Client: My target is an IS110 family transposase from Flavobacteriaceae, possibly just one domain of it: MKNEILKLSLGVDVSKETLAVCLCRLTARLTKEFEDPFEVSNDLSGFKKLVKWLLKNASSPEDIVVVMESTGIYHEALVYHLYGEGFPVSVMQSGRVKRYAQSLDQRSKTDALDSRMLAMLGCERELALWSHQIQYYVS

The starting design is a 73-residue minibinder: MTEEERQALREENREIFEEALAELREELERGISRKDLPRGARATLYTMIPQARQDGDPEAVELYTEETRELLN

Structure prediction before any mutation:
Amino acid sequence: MKNEILKLSLGVDVSKETLAVCLCRLTARLTKEFEDPFEVSNDLSGFKKLVKWLLKNASSPEDIVVVMESTGIYHEALVYHLYGEGFPVSVMQSGRVKRYAQSLDQRSKTDALDSRMLAMLGCERELALWSHQIQYYVS
Amino acid sequence: MTEEERQALREENREIFEEALAELREELERGISRKDLPRGARATLYTMIPQARQDGDPEAVELYTEETRELLN
């Protein structure tokens, strides 16, 4: 099929109380298509809603890379939840996100664009994936 | 938040963790392999660890980490 999807990436802009998310599809024609962004709560209820929505958009969790910026402690619960659901997750350092944003000339952009930019980054690059240390801890 | 409210939150979170743990144990008793366990319950176990950290509950962090490791490893 000429409009096959090569990659799915979810960008997540994490706040203390909310998650702003945007899904990007990279097509076989190398175009990027975006779903309208939306928000869920940054808690277990919001995570379950997000997962349900994501699985309407992909056959399995492994097909969607989730990209977010490290934001102190507020991203950790989501990262653990998505890991447990089987999603590949990349947690990026703020300096790298800032450099990427500067390459796109995002000097005057509002916070509403952060989830879209992270989704674009996940479609454009191979990112290091997060894994937790639980399976290495024996004591 | 009052100490009574904090304790009620800890108890509620413990119940959430214990319900997910019980679901997964039941599946294991039925012979389901760990890789085929319900992902939602598995995700709940993982989620409660950083949630306990954010709530300032280091005893829960330790307990949930050990219980999750023992079940899933």

Where does it sit?

Consultant: Every structure and outcome here is a computed prediction, not an assay result. The binder's second helix lies across a mostly helical site. Its Ala43 rests on target His81, Gly84 and Glu85, and its Tyr46 on Tyr80, Tyr83, Gly84 and His132. Binder Thr47 touches target Leu44 and Phe47 and hydrogen-bonds to His81. Each round mutates the parent, meaning the best design so far.

Client: Is Arg69 to Glu likely to make the binder stickier?

Consultant: Yes, likely stickier, so it becomes the parent. In the third helix, Arg69 only grazes target Ile134, Tyr137 and Val138, whereas Glu69 settles against Ile134. The shorter side chain may fit better, though binder Arg39 loses a salt bridge to target Glu62, and binder Gln54 stops packing on target Ile73.

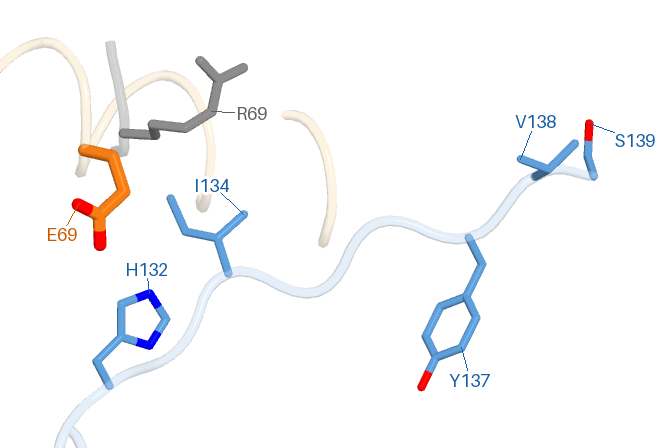
Arg69 to Glu near Ile134, Tyr137 and Val138, with the old side chain gray, the new orange and target residues blue. Dashes in these pictures mark polar contacts in a single prediction; the text follows the consensus of the predictions, so the two can differ.

Client: Gain, loss or neutral for Ala43 to Val, Tyr46 to Asp and Ile49 to Arg?

Consultant: A large predicted loss. Val43 keeps alanine's neighbors, but Asp46 gives up the ring's packing, Arg49 leaves target Tyr80, and the binder shifts. Charged groups probably suit this aromatic patch poorly.

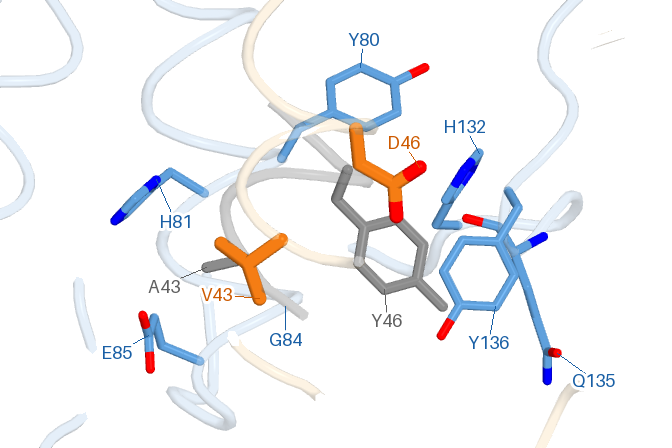
Tyr46 to Asp and Ala43 to Val near target Tyr80, His81 and Gly84.

Client: With Arg39 to Lys and Thr47 to Ser, would binding suffer?

Consultant: Yes, predicted binding suffers badly, and no reliable placement emerges. In the parent, Arg39 lies against target Pro61 and Glu85, while Thr47 meets Phe47 and His81. Both replacements are conservative but smaller, so lost packing is plausible at either position.

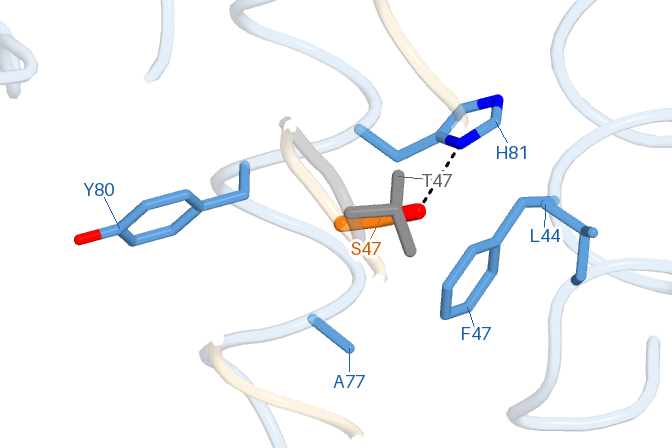
Thr47 to Ser near target Leu44, Phe47 and His81.

Client: Which way do Asn13 to Phe, Thr44 to Asp and Glu62 to Arg move affinity?

Consultant: Upward, the prediction says, and all three carry forward. Thr44 merely brushes the target, while Asp44 forms a salt bridge with target Lys48. Binder Ile16 also gains contact with target Leu44. Positions 13 and 62 make no steady contact before or after, so the charge pair is the likeliest explanation, though it isn't isolated.

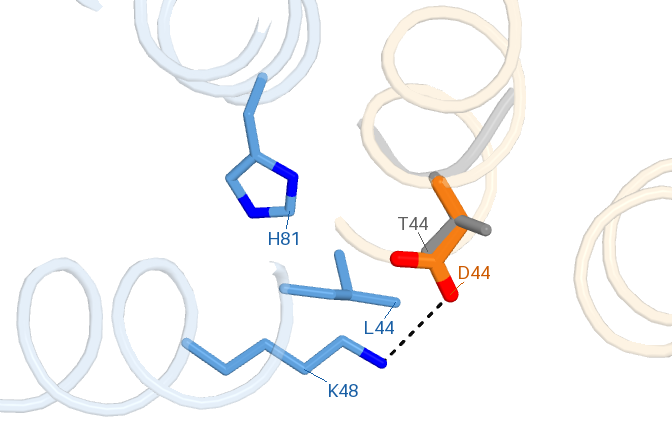
Thr44 to Asp near target Leu44, Lys48 and His81.

Client: Would Gln54 to Val make it stickier?

Consultant: No, likely unchanged, so the parent stays. A hydrogen bond to the backbone of target Ile73 gives way to nonpolar contact with the same residue, apparently an even trade.

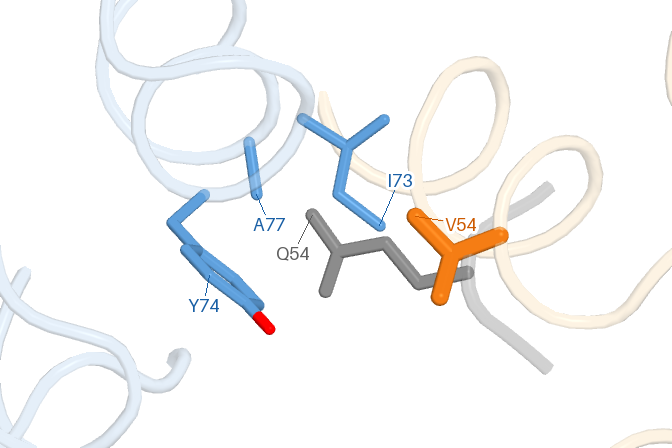
Gln54 to Val near target Ile73, Tyr74 and Ala77.

Client: How would you label Ala43 to Phe, Gln54 to Leu and Asn73 to Glu?

Consultant: A heavy predicted loss, with no dependable bound arrangement. Ala43 sits close against target Gly84, where a ring may not fit. That seems a likelier cause than position 54, which tolerates valine, or binder Asn73, which has no steady contact.

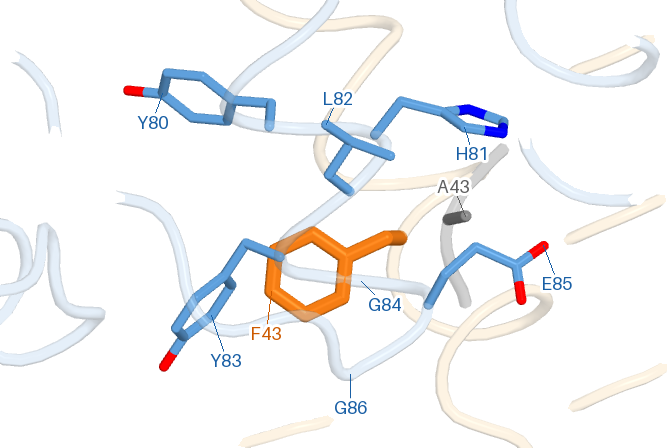
Ala43 to Phe, laid onto the parent's pose, near target His81, Gly84 and Glu85.

Client: Would Ile16 to Met, Ala43 to Asp and Thr47 to Met hurt binding?

Consultant: Yes, severely in the prediction, which cannot place the binder convincingly. Asp43 would bring negative charge beside target Glu85, Met47 cannot reproduce threonine's hydroxyl bond to His81, and Met16 may disturb the contact with Leu44. Their effects can't be separated.

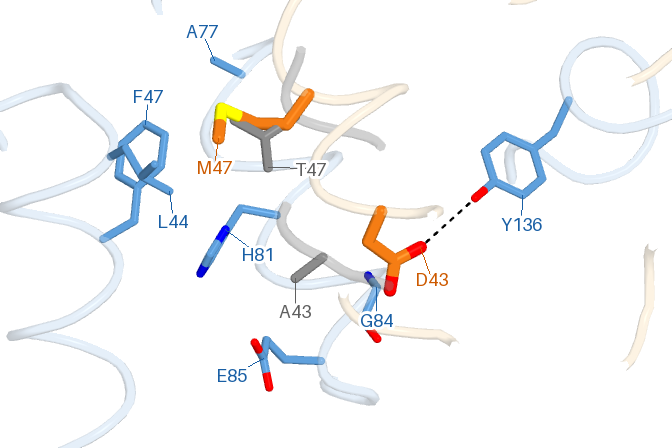
Thr47 to Met and Ala43 to Asp near target Phe47, His81 and Glu85.

Client: Where does affinity go with Ala43 to His, Tyr46 to Val and Glu69 to Leu?

Consultant: Likely far down, and the placement is uncertain. Glu69 has no steady contact in this parent, so I suspect the other two: histidine adds bulk beside target Gly84, while valine removes the ring spanning Tyr80 to His132.

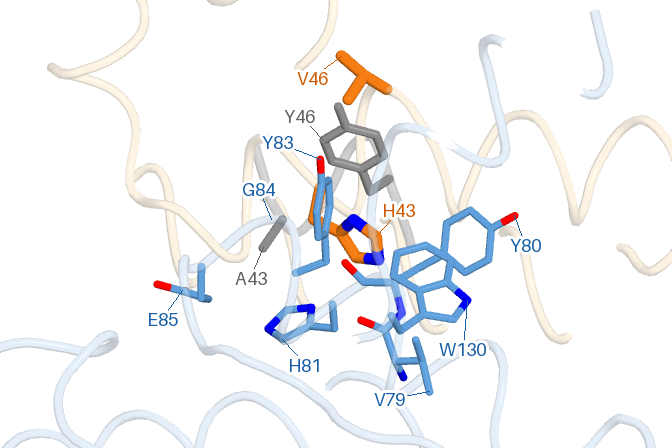
Tyr46 to Val and Ala43 to His, laid onto the parent's pose, near target Tyr80, His81 and Gly84.

Client: Are Tyr46 to Leu and Arg53 to Ile likely to strengthen binding?

Consultant: No, it is likely much weaker, with no trustworthy pose. Leucine lacks tyrosine's broad, flat face, and isoleucine cannot keep Arg53's salt bridge to target Glu76. Either could matter.

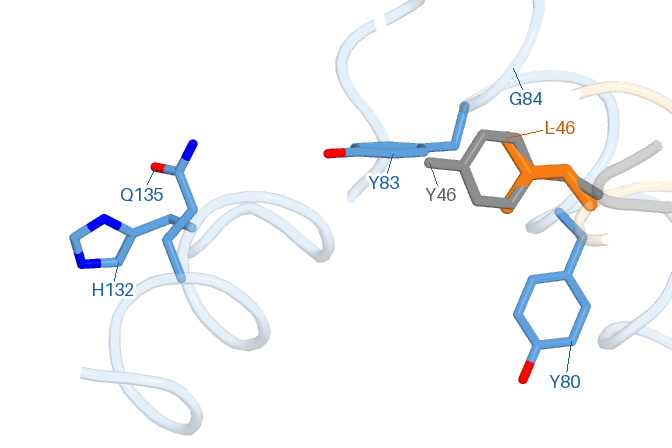
Tyr46 to Leu near target Tyr80, Tyr83 and His132.

Client: Is Arg53 to His a gain, a loss or neutral?

Consultant: Predicted neutral, and it isn't kept. His53 hardly reaches target Glu76, so the salt bridge seems dispensable. That points toward Leu46 as the previous round's problem, without clearing Ile53.

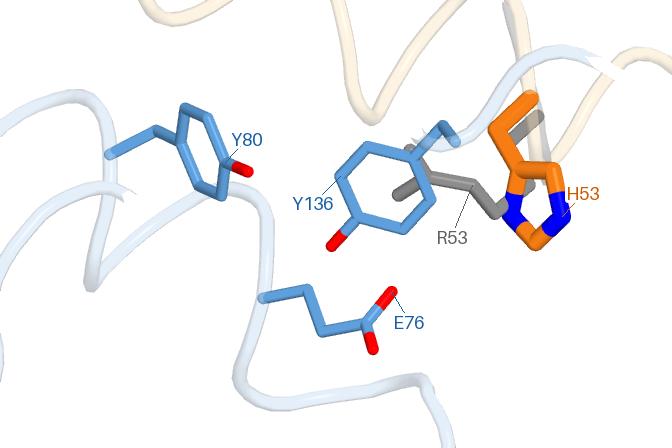
Arg53 to His near target Glu76 and Tyr80.

Client: Would binding suffer with Arg53 to Lys?

Consultant: No, it is expected to hold steady, and the parent stands. Lysine keeps the bridge to target Glu76, and binder Arg39 regains its bridge to target Glu62, without a clear benefit.

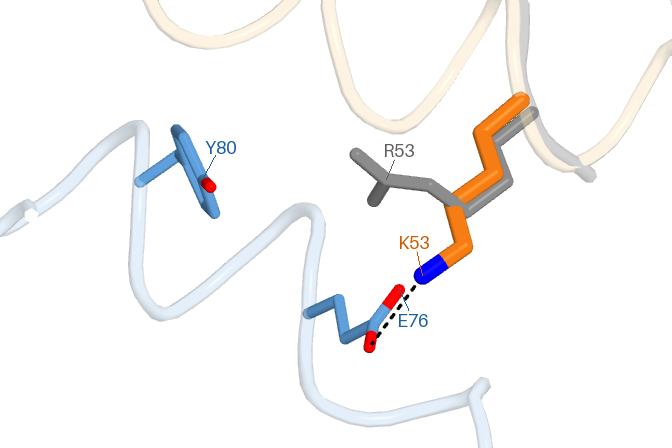
Arg53 to Lys near target Glu76 and Tyr80.

Client: Which direction for Gly40 to Arg, Ala43 to Tyr and Pro50 to Phe?

Consultant: Affinity likely drops sharply. Arg40 gains a salt bridge to target Glu85, and Phe50 keeps proline's neighbors. But Tyr43 moves onto the patch Tyr46 holds in the parent, and the shifted binder loses Arg39's original packing and Arg42's backbone bond to target Gly84. The added bulk may force that shift.

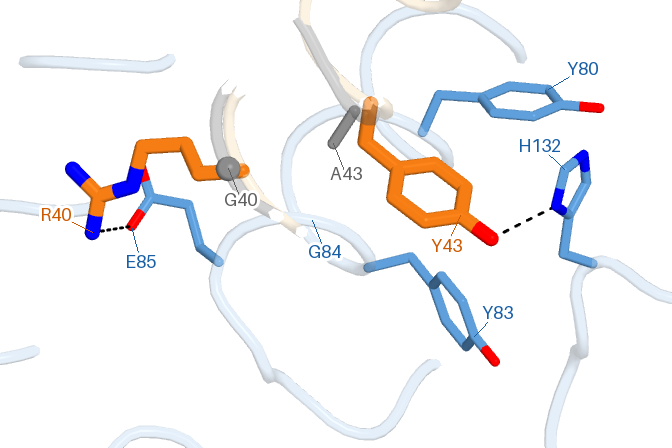
Ala43 to Tyr and Gly40 to Arg near target Tyr80, Gly84 and Glu85, with the parent laid onto the new pose.

Client: Might Gln51 to Leu and Asp55 to Asn make it stickier?

Consultant: Yes, likely stickier, and both join the parent. Gln51 only skims target Ala77, whereas Leu51 packs against it, a sensible nonpolar match. Position 55 has no steady contact either way, though removing its charge could contribute.

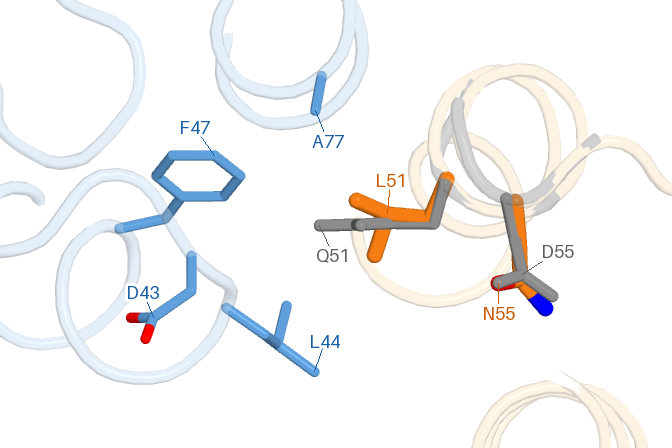
Gln51 to Leu and Asp55 to Asn near target Leu44, Phe47 and Ala77.

Client: What label do Tyr46 to Leu and Thr47 to Gln get?

Consultant: A large computed loss. Of tyrosine's four target partners, Leu46 retains only Tyr80. Gln47 still hydrogen-bonds to His81 but loses Phe47, and binder Ile16 leaves target Leu44. That hydrogen bond apparently cannot make up for thinner packing.

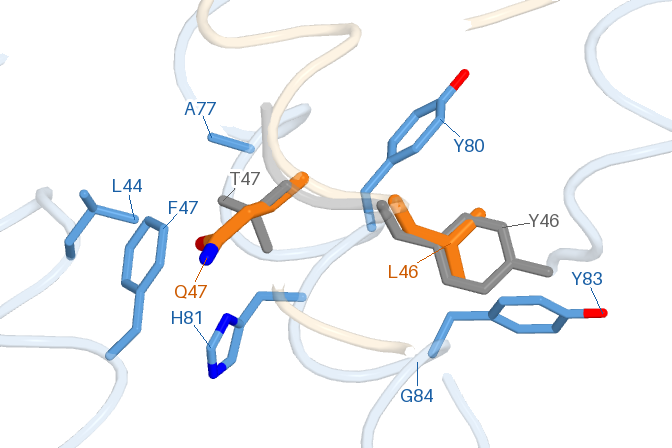
Thr47 to Gln and Tyr46 to Leu near target Phe47, Tyr80 and His81.

Client: Would Arg42 to Tyr harm binding?

Consultant: Yes, predicted binding suffers greatly. Arg42 hydrogen-bonds to the backbone of target Gly84. Tyr42 loses that bond and just brushes His132, Ile134 and Gln135, with the binder in a different pose. As this is a lone mutation, it suggests arginine helps position the helix.

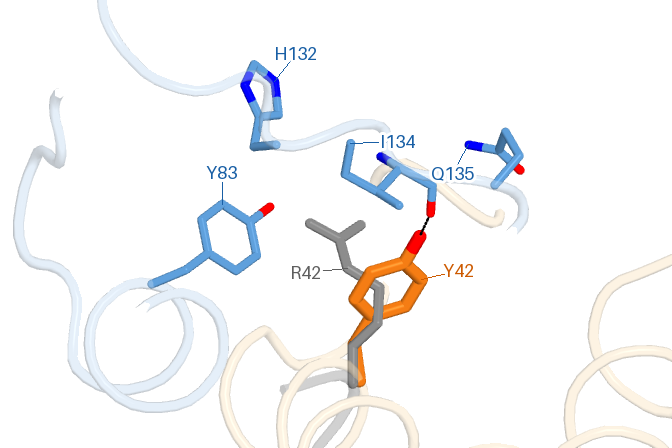
Arg42 to Tyr near target His132, Ile134 and Gln135, with the parent laid onto the new pose.

Client: How do Asp44 to Glu and Glu70 to Ala shift affinity?

Consultant: Likely in neither direction, so they aren't kept. Glu44 preserves the bridge to target Lys48 and adds packing there, while binder Thr47 loses target Leu44. Position 70 makes no steady contact. Either acid seems to serve at 44.

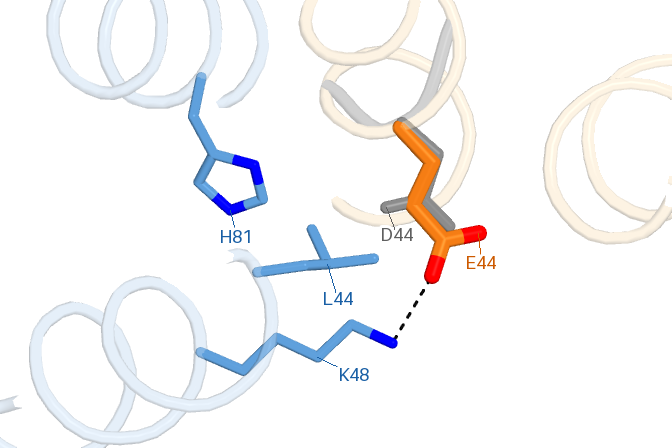
Asp44 to Glu near target Leu44, Lys48 and His81.

Client: Are Ala43 to Ile, Tyr46 to Phe and Glu66 to Thr likely to add grip?

Consultant: No, the predicted grip is far weaker. Ile43 keeps alanine's neighbors, but the binder shifts, Phe46 scarcely meets target Tyr80, and Arg42 loses its backbone bond. Position 66 has no steady contact. Extra bulk at 43, the missing hydroxyl at 46, or both could be responsible.

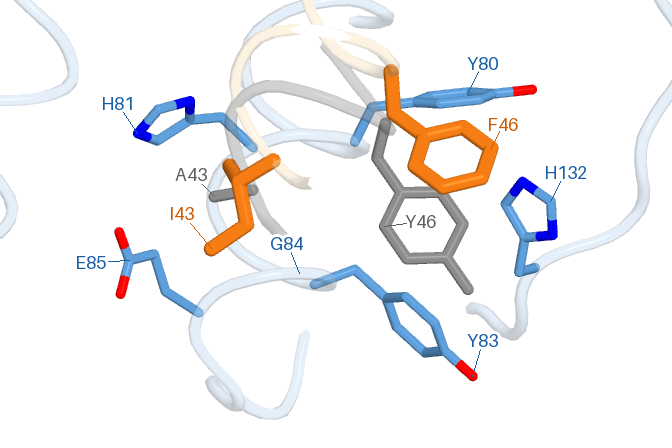
Ala43 to Ile and Tyr46 to Phe near target Tyr80, Gly84 and His132.

Client: Which design comes out best overall?

Consultant: The one carrying Phe13, Asp44, Leu51, Asn55, Arg62 and Glu69, with a confidently modelled interface and far better predicted binding than the start: MTEEERQALREEFREIFEEALAELREELERGISRKDLPRGARADLYTMIPLARQNGDPEAVRLYTEETEELLN

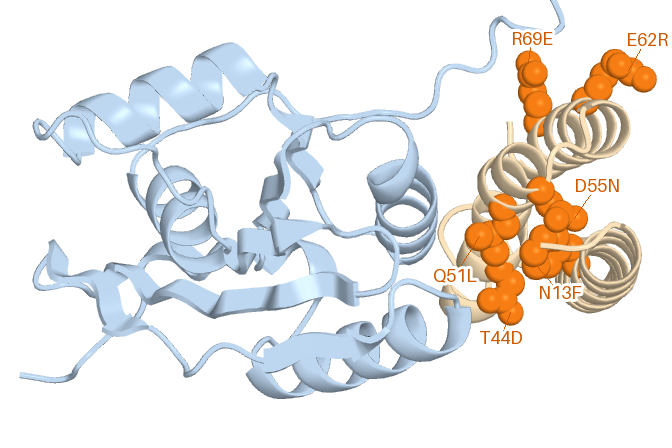
The final complex, with the target pale blue, the binder pale orange and side chains that differ from the start as orange spheres.

Client: So what does this target want?

Consultant: The predictions favor keeping the core of the binder's second helix: Arg42 for the backbone of target Gly84, a small Ala43, Tyr46 across Tyr80, Tyr83 and His132, and Thr47 at His81. Only Arg42 is tested alone, but every variant altering one of these fares much worse. Arg39, Ile49 and Pro50 supply surrounding packing.

Around that core, they favor an acid at 44 facing target Lys48, leucine at 51 against Ala77, and glutamate over arginine at 69 near Ile134. Positions 53 and 54 tolerate some variation. They argue against bulk or charge at 43, replacing Tyr46, and adding contacts that displace the helix.